# Side-chain changes in a minibinder against VraC

A tryptophan projects from a helix of VraC, a protein from Enterococcus, beside a run of β-strand rich in leucine and valine. Together with a nearby tyrosine-bearing loop, these form the site addressed by a 71-residue minibinder.

Target sequence: MKVSKNILIGKDEIAEYKAIVHYEGKEWPKSFLLTLWRYFSVSELEKYEHLLVEQTVVIKKKIILDQTYEVTLEKVEVQQKTSIAFWTYLLTIKKEGIFYGECQTKIYVRTAGNL

Starting binder sequence: ERTLDFEVLFRDGGGQPVPVRARATLSDDGRITVRFDLPKIERLLRPPFEKTLEVFARAIAQFEQAVDERQ

All structures and outcomes here are computed, and none has been tested experimentally.

The binder's third strand pairs with target V53, Q55 and V57 through backbone hydrogen bonds. Its second helix runs from target W37 and L52 past L34 to Y23, while its first helix and the following loop lie near target L51. Each variant is built on, and compared with, the reference, meaning the best design so far. All changes are in the binder.

## F36→V + L45→S

With F36→V + L45→S, the binder is predicted to bind better. At the end of the third strand, valine keeps the backbone hydrogen bond to target V53 and adds side-chain contact with it, plausibly because a compact, β-branched residue suits paired strands. Serine in the loop gives up leucine's contacts with target H50, L51, Y108 and R110. Neither change can be credited alone, and both enter the reference.

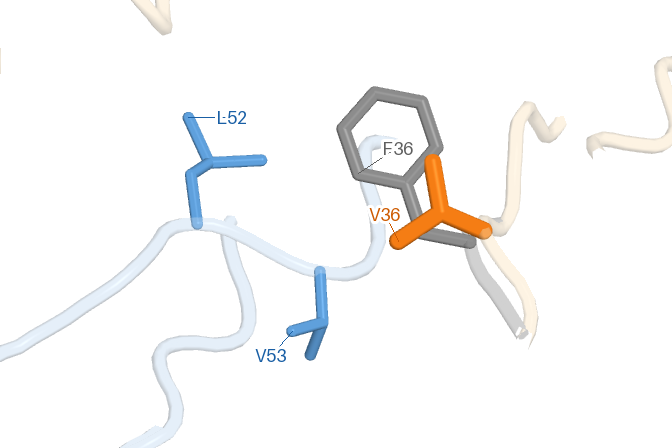
F36→V beside target L52 and V53, with the old side chain in gray, the new one in orange and target residues in blue. The close-ups each come from a single predicted structure, whose polar contacts are dashed; only those that persist from model to model count as bonds in the text.

## E7→T

E7→T leaves predicted affinity essentially unchanged. Neither residue at this first-strand position makes lasting contact with VraC, which probably explains the indifference. The reference stands.

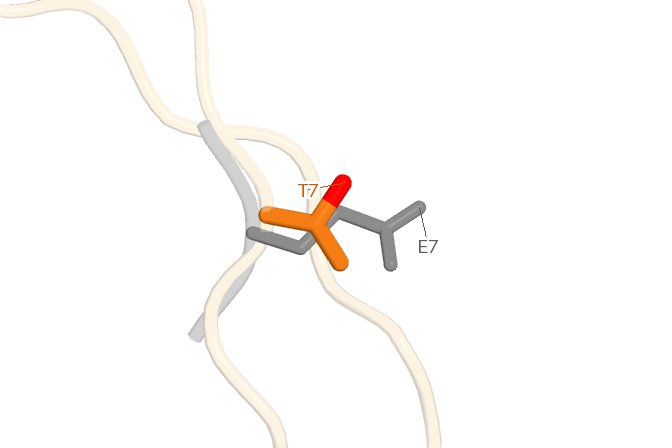
E7→T, with no target residue near enough to draw.

## I32→M + F56→L

Predicted affinity decreases sharply with I32→M + F56→L. Methionine preserves the third strand's backbone bond to target V57. In the second helix, F56 lies across target L52, V53, E54 and Q55, whereas leucine reaches only L52 and Q55. Binder D29 also loses its backbone bond to target K60. Poorer filling between helix and strand may contribute, as may losing isoleucine's strand preference. The pair is discarded.

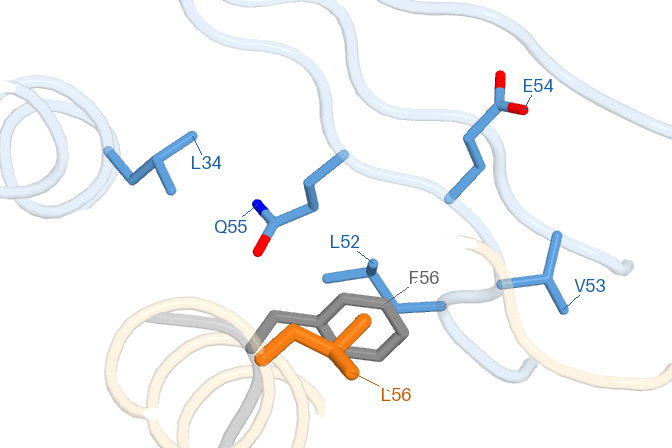
F56→L among target L34, L52, V53, E54 and Q55.

## D29→E + F56→L

The variant D29→E + F56→L is predicted to bind worse. D29, in the loop before the third strand, holds target K60 by a salt bridge and a backbone bond; the longer glutamate only grazes V58 and K60 despite its equal charge. L56 now meets just target L52. Either loss could be responsible, and neither change is kept.

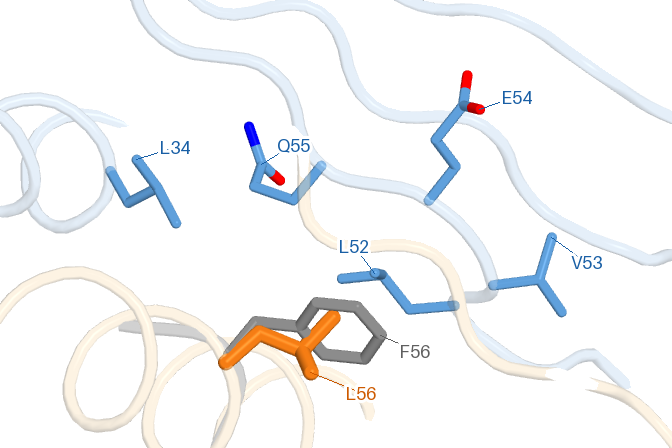
F56→L with target L34 and the L52 to Q55 stretch.

## L53→Y + E64→W

L53→Y + E64→W brings a large decrease in predicted affinity. In the second helix, L53 nestles against target L34, W37 and L52, while tyrosine loses W37 and merely brushes L34, L52 and Q55. Further along, tryptophan rests on target K30 but forfeits glutamate's hydrogen bonds to the K30 and S31 backbone. Both aromatics may be too bulky for these places. The reference is retained.

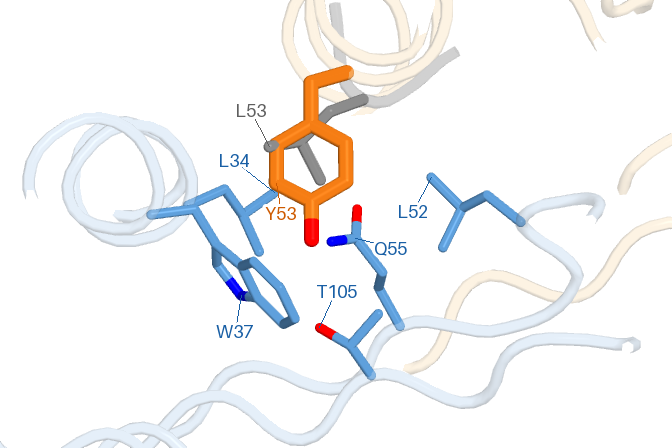
L53→Y near target L34, W37, L52, Q55 and T105.

## D29→N + R46→I

For D29→N + R46→I, predicted affinity decreases. Neutral asparagine cannot form the salt bridge with target K60 and loses the backbone bond too. In the loop between the helices, isoleucine trades arginine's salt bridge with target E49 for nonpolar contact with L51. Both replacements of D29 loosen the hold on K60, suggesting that aspartate fits best, although neither is tested alone. This variant is set aside.

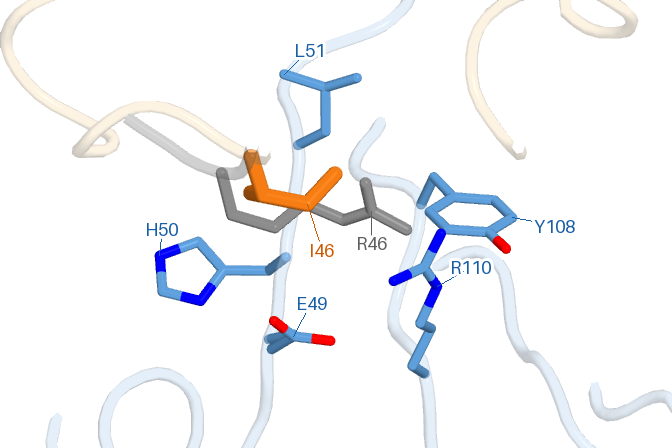
R46→I near target E49, H50, L51, Y108 and R110.

## R46→G

The binder carrying R46→G is predicted to bind better. Glycine abandons the salt bridge with target E49 and scarcely reaches L51, but binder I41, E42 and L44 gain backbone hydrogen bonds to target R110. Glycine allows backbone angles that other residues disfavor, and may let this segment settle around the arginine. The E49 salt bridge thus seems dispensable, and the variant becomes the reference.

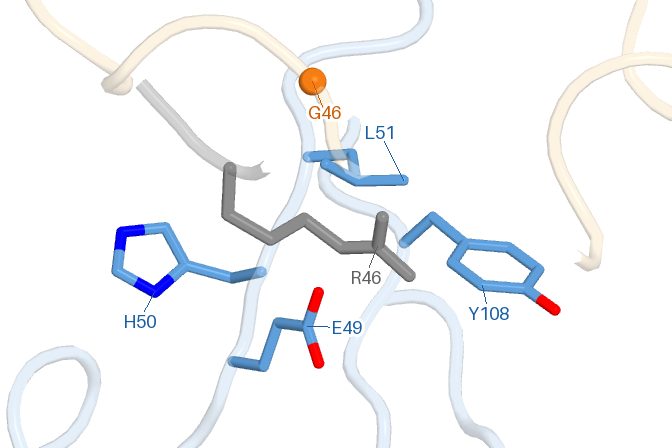
R46→G beside target E49, H50, L51 and Y108.

## T33→L + I60→F

T33→L + I60→F is predicted to bind much worse. On the third strand, leucine touches target E54 and T56 but cannot make threonine's hydrogen bond to T56. In the second helix, phenylalanine keeps isoleucine's contacts with target S31, L34 and V57 and extends to Q55 and T56. Binder D29 and R31 lose their salt bridges to target K60 and E102, so the added bulk may displace the strand. Neither change is carried forward.

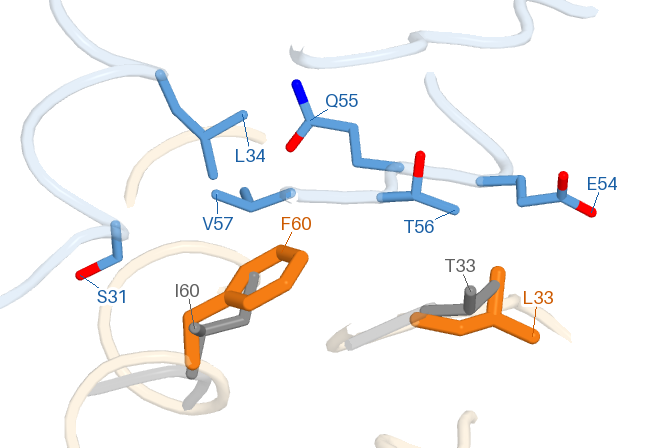
T33→L and I60→F with target S31, L34 and E54 to V57.

## V20→M

Predicted affinity decreases with V20→M, which is not adopted. This second-strand position has no stable contact with VraC before or after, yet binder I41 parts from target L51 and Y108. An effect through the binder's own fold is possible, but the contacts do not establish a cause.

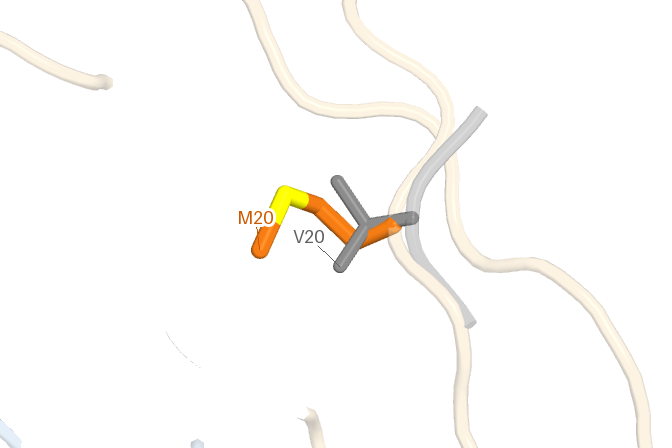
V20→M, with no target residue within drawing range.

## F56→V + E64→Q

F56→V + E64→Q is predicted to bind about as well as the reference, which stays in place. Valine meets target L52 and Q55, as F56 does in the current reference, so an aromatic ring may be unnecessary here. Glutamine keeps the hydrogen bond to the target K30 backbone and exchanges those to S31 for bonds to Y23 and the W28 backbone. The changes may be individually neutral or may cancel.

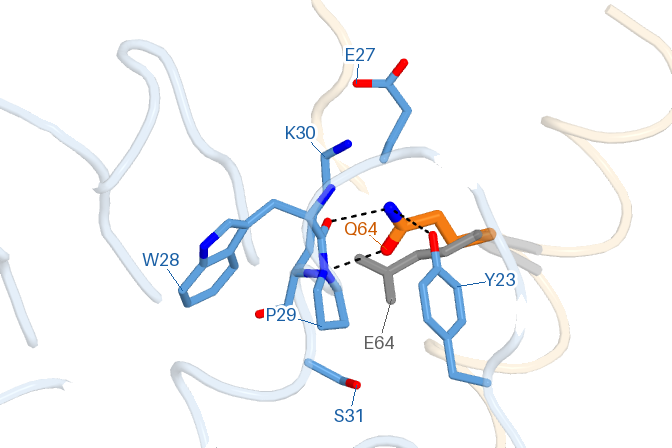
E64→Q among target Y23 and E27 to S31.

## R58→M + D68→V

Predicted affinity holds roughly steady with R58→M + D68→V. Both positions lie in the second helix. Methionine stays against target V21 but loses arginine's hydrogen bond to the I20 backbone, and valine loses aspartate's bond to Y23. These polar contacts appear to add little, perhaps because water competes for them. The reference is unchanged.

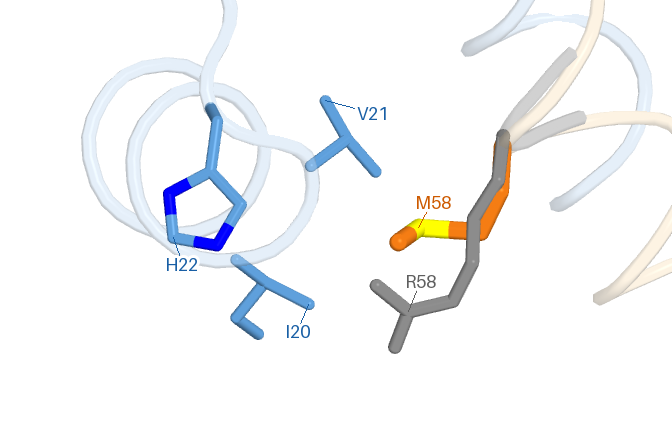
R58→M beside target I20, V21 and H22.

## R31→K + E64→Q

Predicted affinity increases with R31→K + E64→Q, and both join the reference. Early in the third strand, lysine lies along target T56 and V58 as arginine does, without the salt bridge to E102. Q64 again bonds to target Y23 and the backbone of W28 and K30. Its amide can both donate and accept hydrogen bonds, which may suit this loop. Since E64→Q gives no net gain alongside F56→V, its share of the improvement remains uncertain.

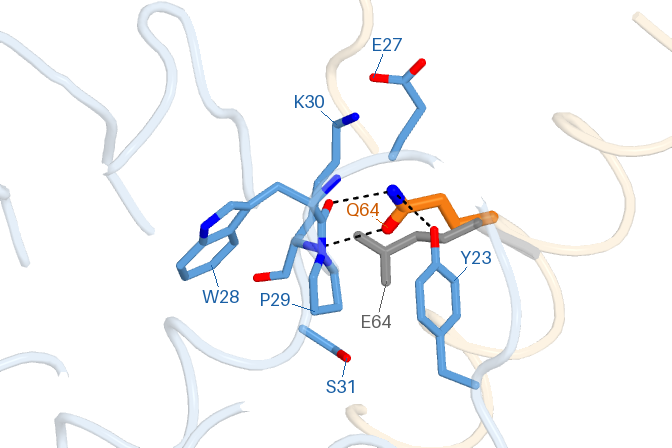
E64→Q with target Y23, E27, W28, P29, K30 and S31.

## A61→N

With A61→N, the binder is predicted to bind worse. Alanine in the second helix fits against target V21 and Y23. Asparagine keeps Y23 and gains a hydrogen bond to S31 but loses V21, and binder I41 again leaves target L51 and Y108. A larger polar group with low helix propensity probably suits this close approach poorly. Alanine stays.

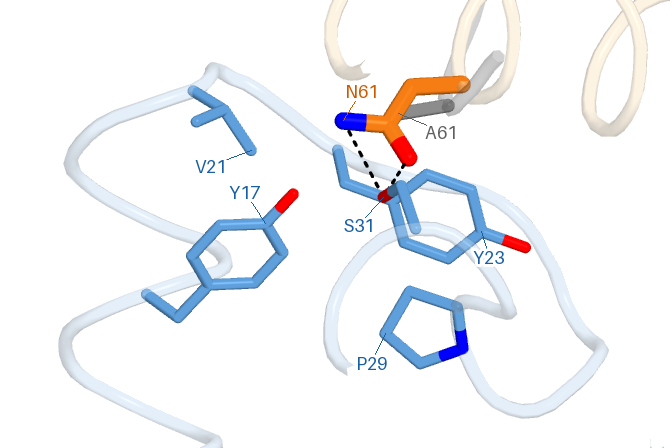
A61→N among target Y17, V21, Y23, P29 and S31.

## R35→S + L44→M

R35→S + L44→M decreases predicted affinity and is dropped. On the third strand, serine offers target E54 a hydrogen bond in place of arginine's salt bridge and side-chain contact. In the loop, M44 lacks leucine's backbone bond to target R110, and binder I41 loses its bond as well. Binder R43 pairs with target E49 but approaches the like charge of R110. Disruption at either site could account for the decrease.

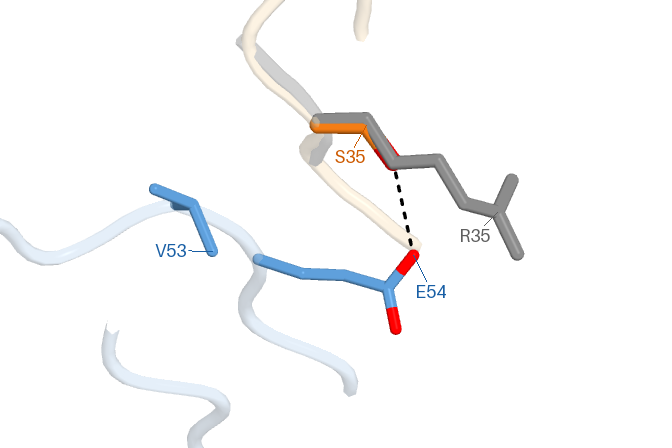
R35→S opposite target V53 and E54.

## R21→T + T33→V

The variant R21→T + T33→V shows little difference in predicted affinity and is not taken up. Position 21, on the second strand, makes no sustained target contact. Valine, shaped like threonine, touches target E54 and T56 without the hydrogen bond, and binder D29 loses its salt bridge to target K60. Neither interaction appears essential. This tolerance casts suspicion on I60→F in the earlier pair, although leucine at 33 could also be at fault.

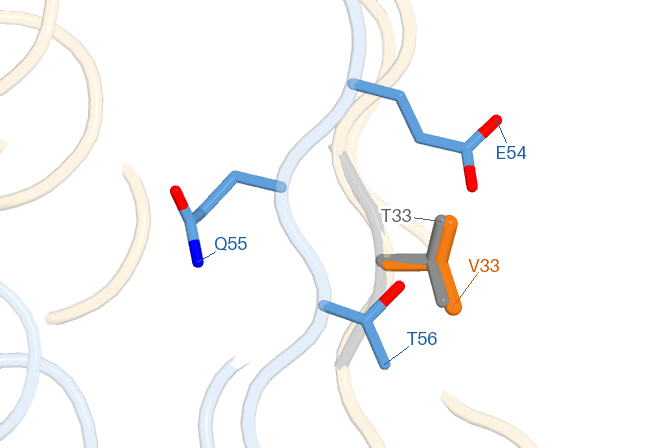
T33→V across from target E54, Q55 and T56.

## R21→T

Alone, R21→T is predicted to bind much like the reference, which is kept. Both side chains remain clear of VraC. This suggests that T33→V is itself close to neutral in the preceding variant.

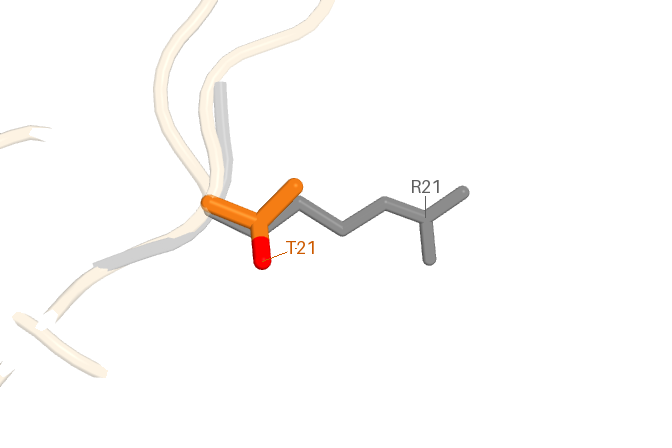
R21→T, with no target residue close enough to show.

## R35→K + D68→E

R35→K + D68→E has no appreciable effect on predicted affinity and is not retained. Lysine stays alongside target E54 without the salt bridge, so side-chain length may matter more than ion pairing at 35. Near the end of the second helix, glutamate keeps the interactions with target Y23 and E27 and adds bonds to the K26 and E27 backbone, with no evident benefit.

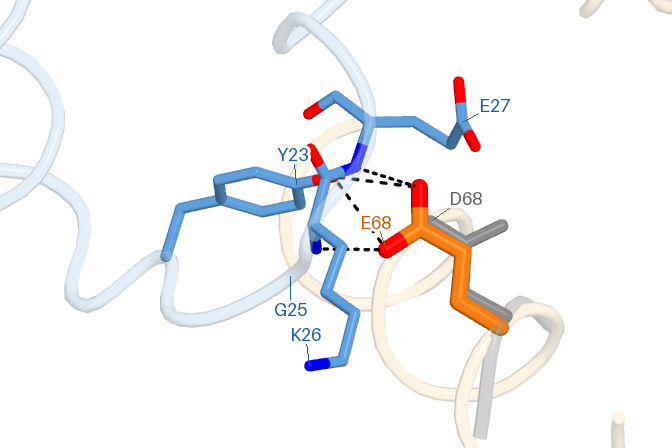
D68→E beside target Y23, G25, K26 and E27.

## The final design

The best design combines R31→K, F36→V, L45→S, R46→G and E64→Q. It is predicted to bind far better than the starting binder, and its interface is modelled with confidence.

Final binder sequence: ERTLDFEVLFRDGGGQPVPVRARATLSDDGKITVRVDLPKIERLSGPPFEKTLEVFARAIAQFQQAVDERQ

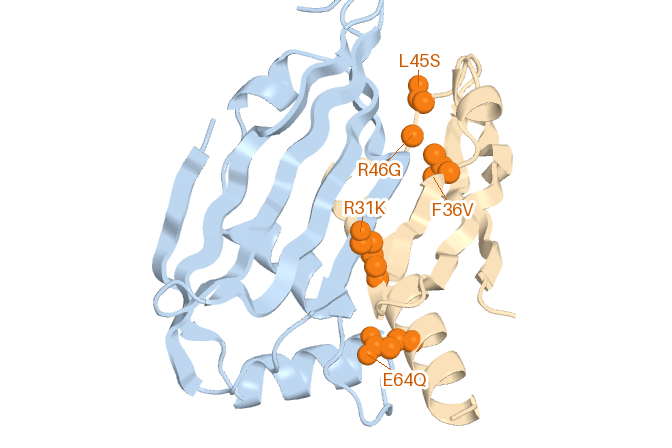
The final complex, with the target in pale blue, the binder in pale orange and side chains that differ from the start as orange spheres.

## What VraC asks of a binder

The predictions favor a binder strand whose positions 32, 34 and 36 pair with target V57, Q55 and V53. The best design has β-branched residues at these positions, threonine at 33 (where valine also serves), a long basic side chain at 35 and aspartate at 29 facing target K60.

Along the second helix, the favored arrangement places F49 and L53 against target W37 and L52, I60 against V57, and a small A61 against V21 and Y23. Glutamine at 64 supplies hydrogen bonds to target Y23, W28 and K30. Between the helices, glycine at 46 is favored, probably because it lets the backbone engage target R110, with I41 resting on target L51 and Y108.

Asparagine at 61 and methionine at 20 each lower predicted affinity. Aromatics at 53, 60 and 64, leucine at 56, and replacements of D29 or L44 also warrant caution, though that evidence comes from paired changes. Overall, the predictions favor close fit and backbone hydrogen bonding over added bulk or the preservation of every salt bridge.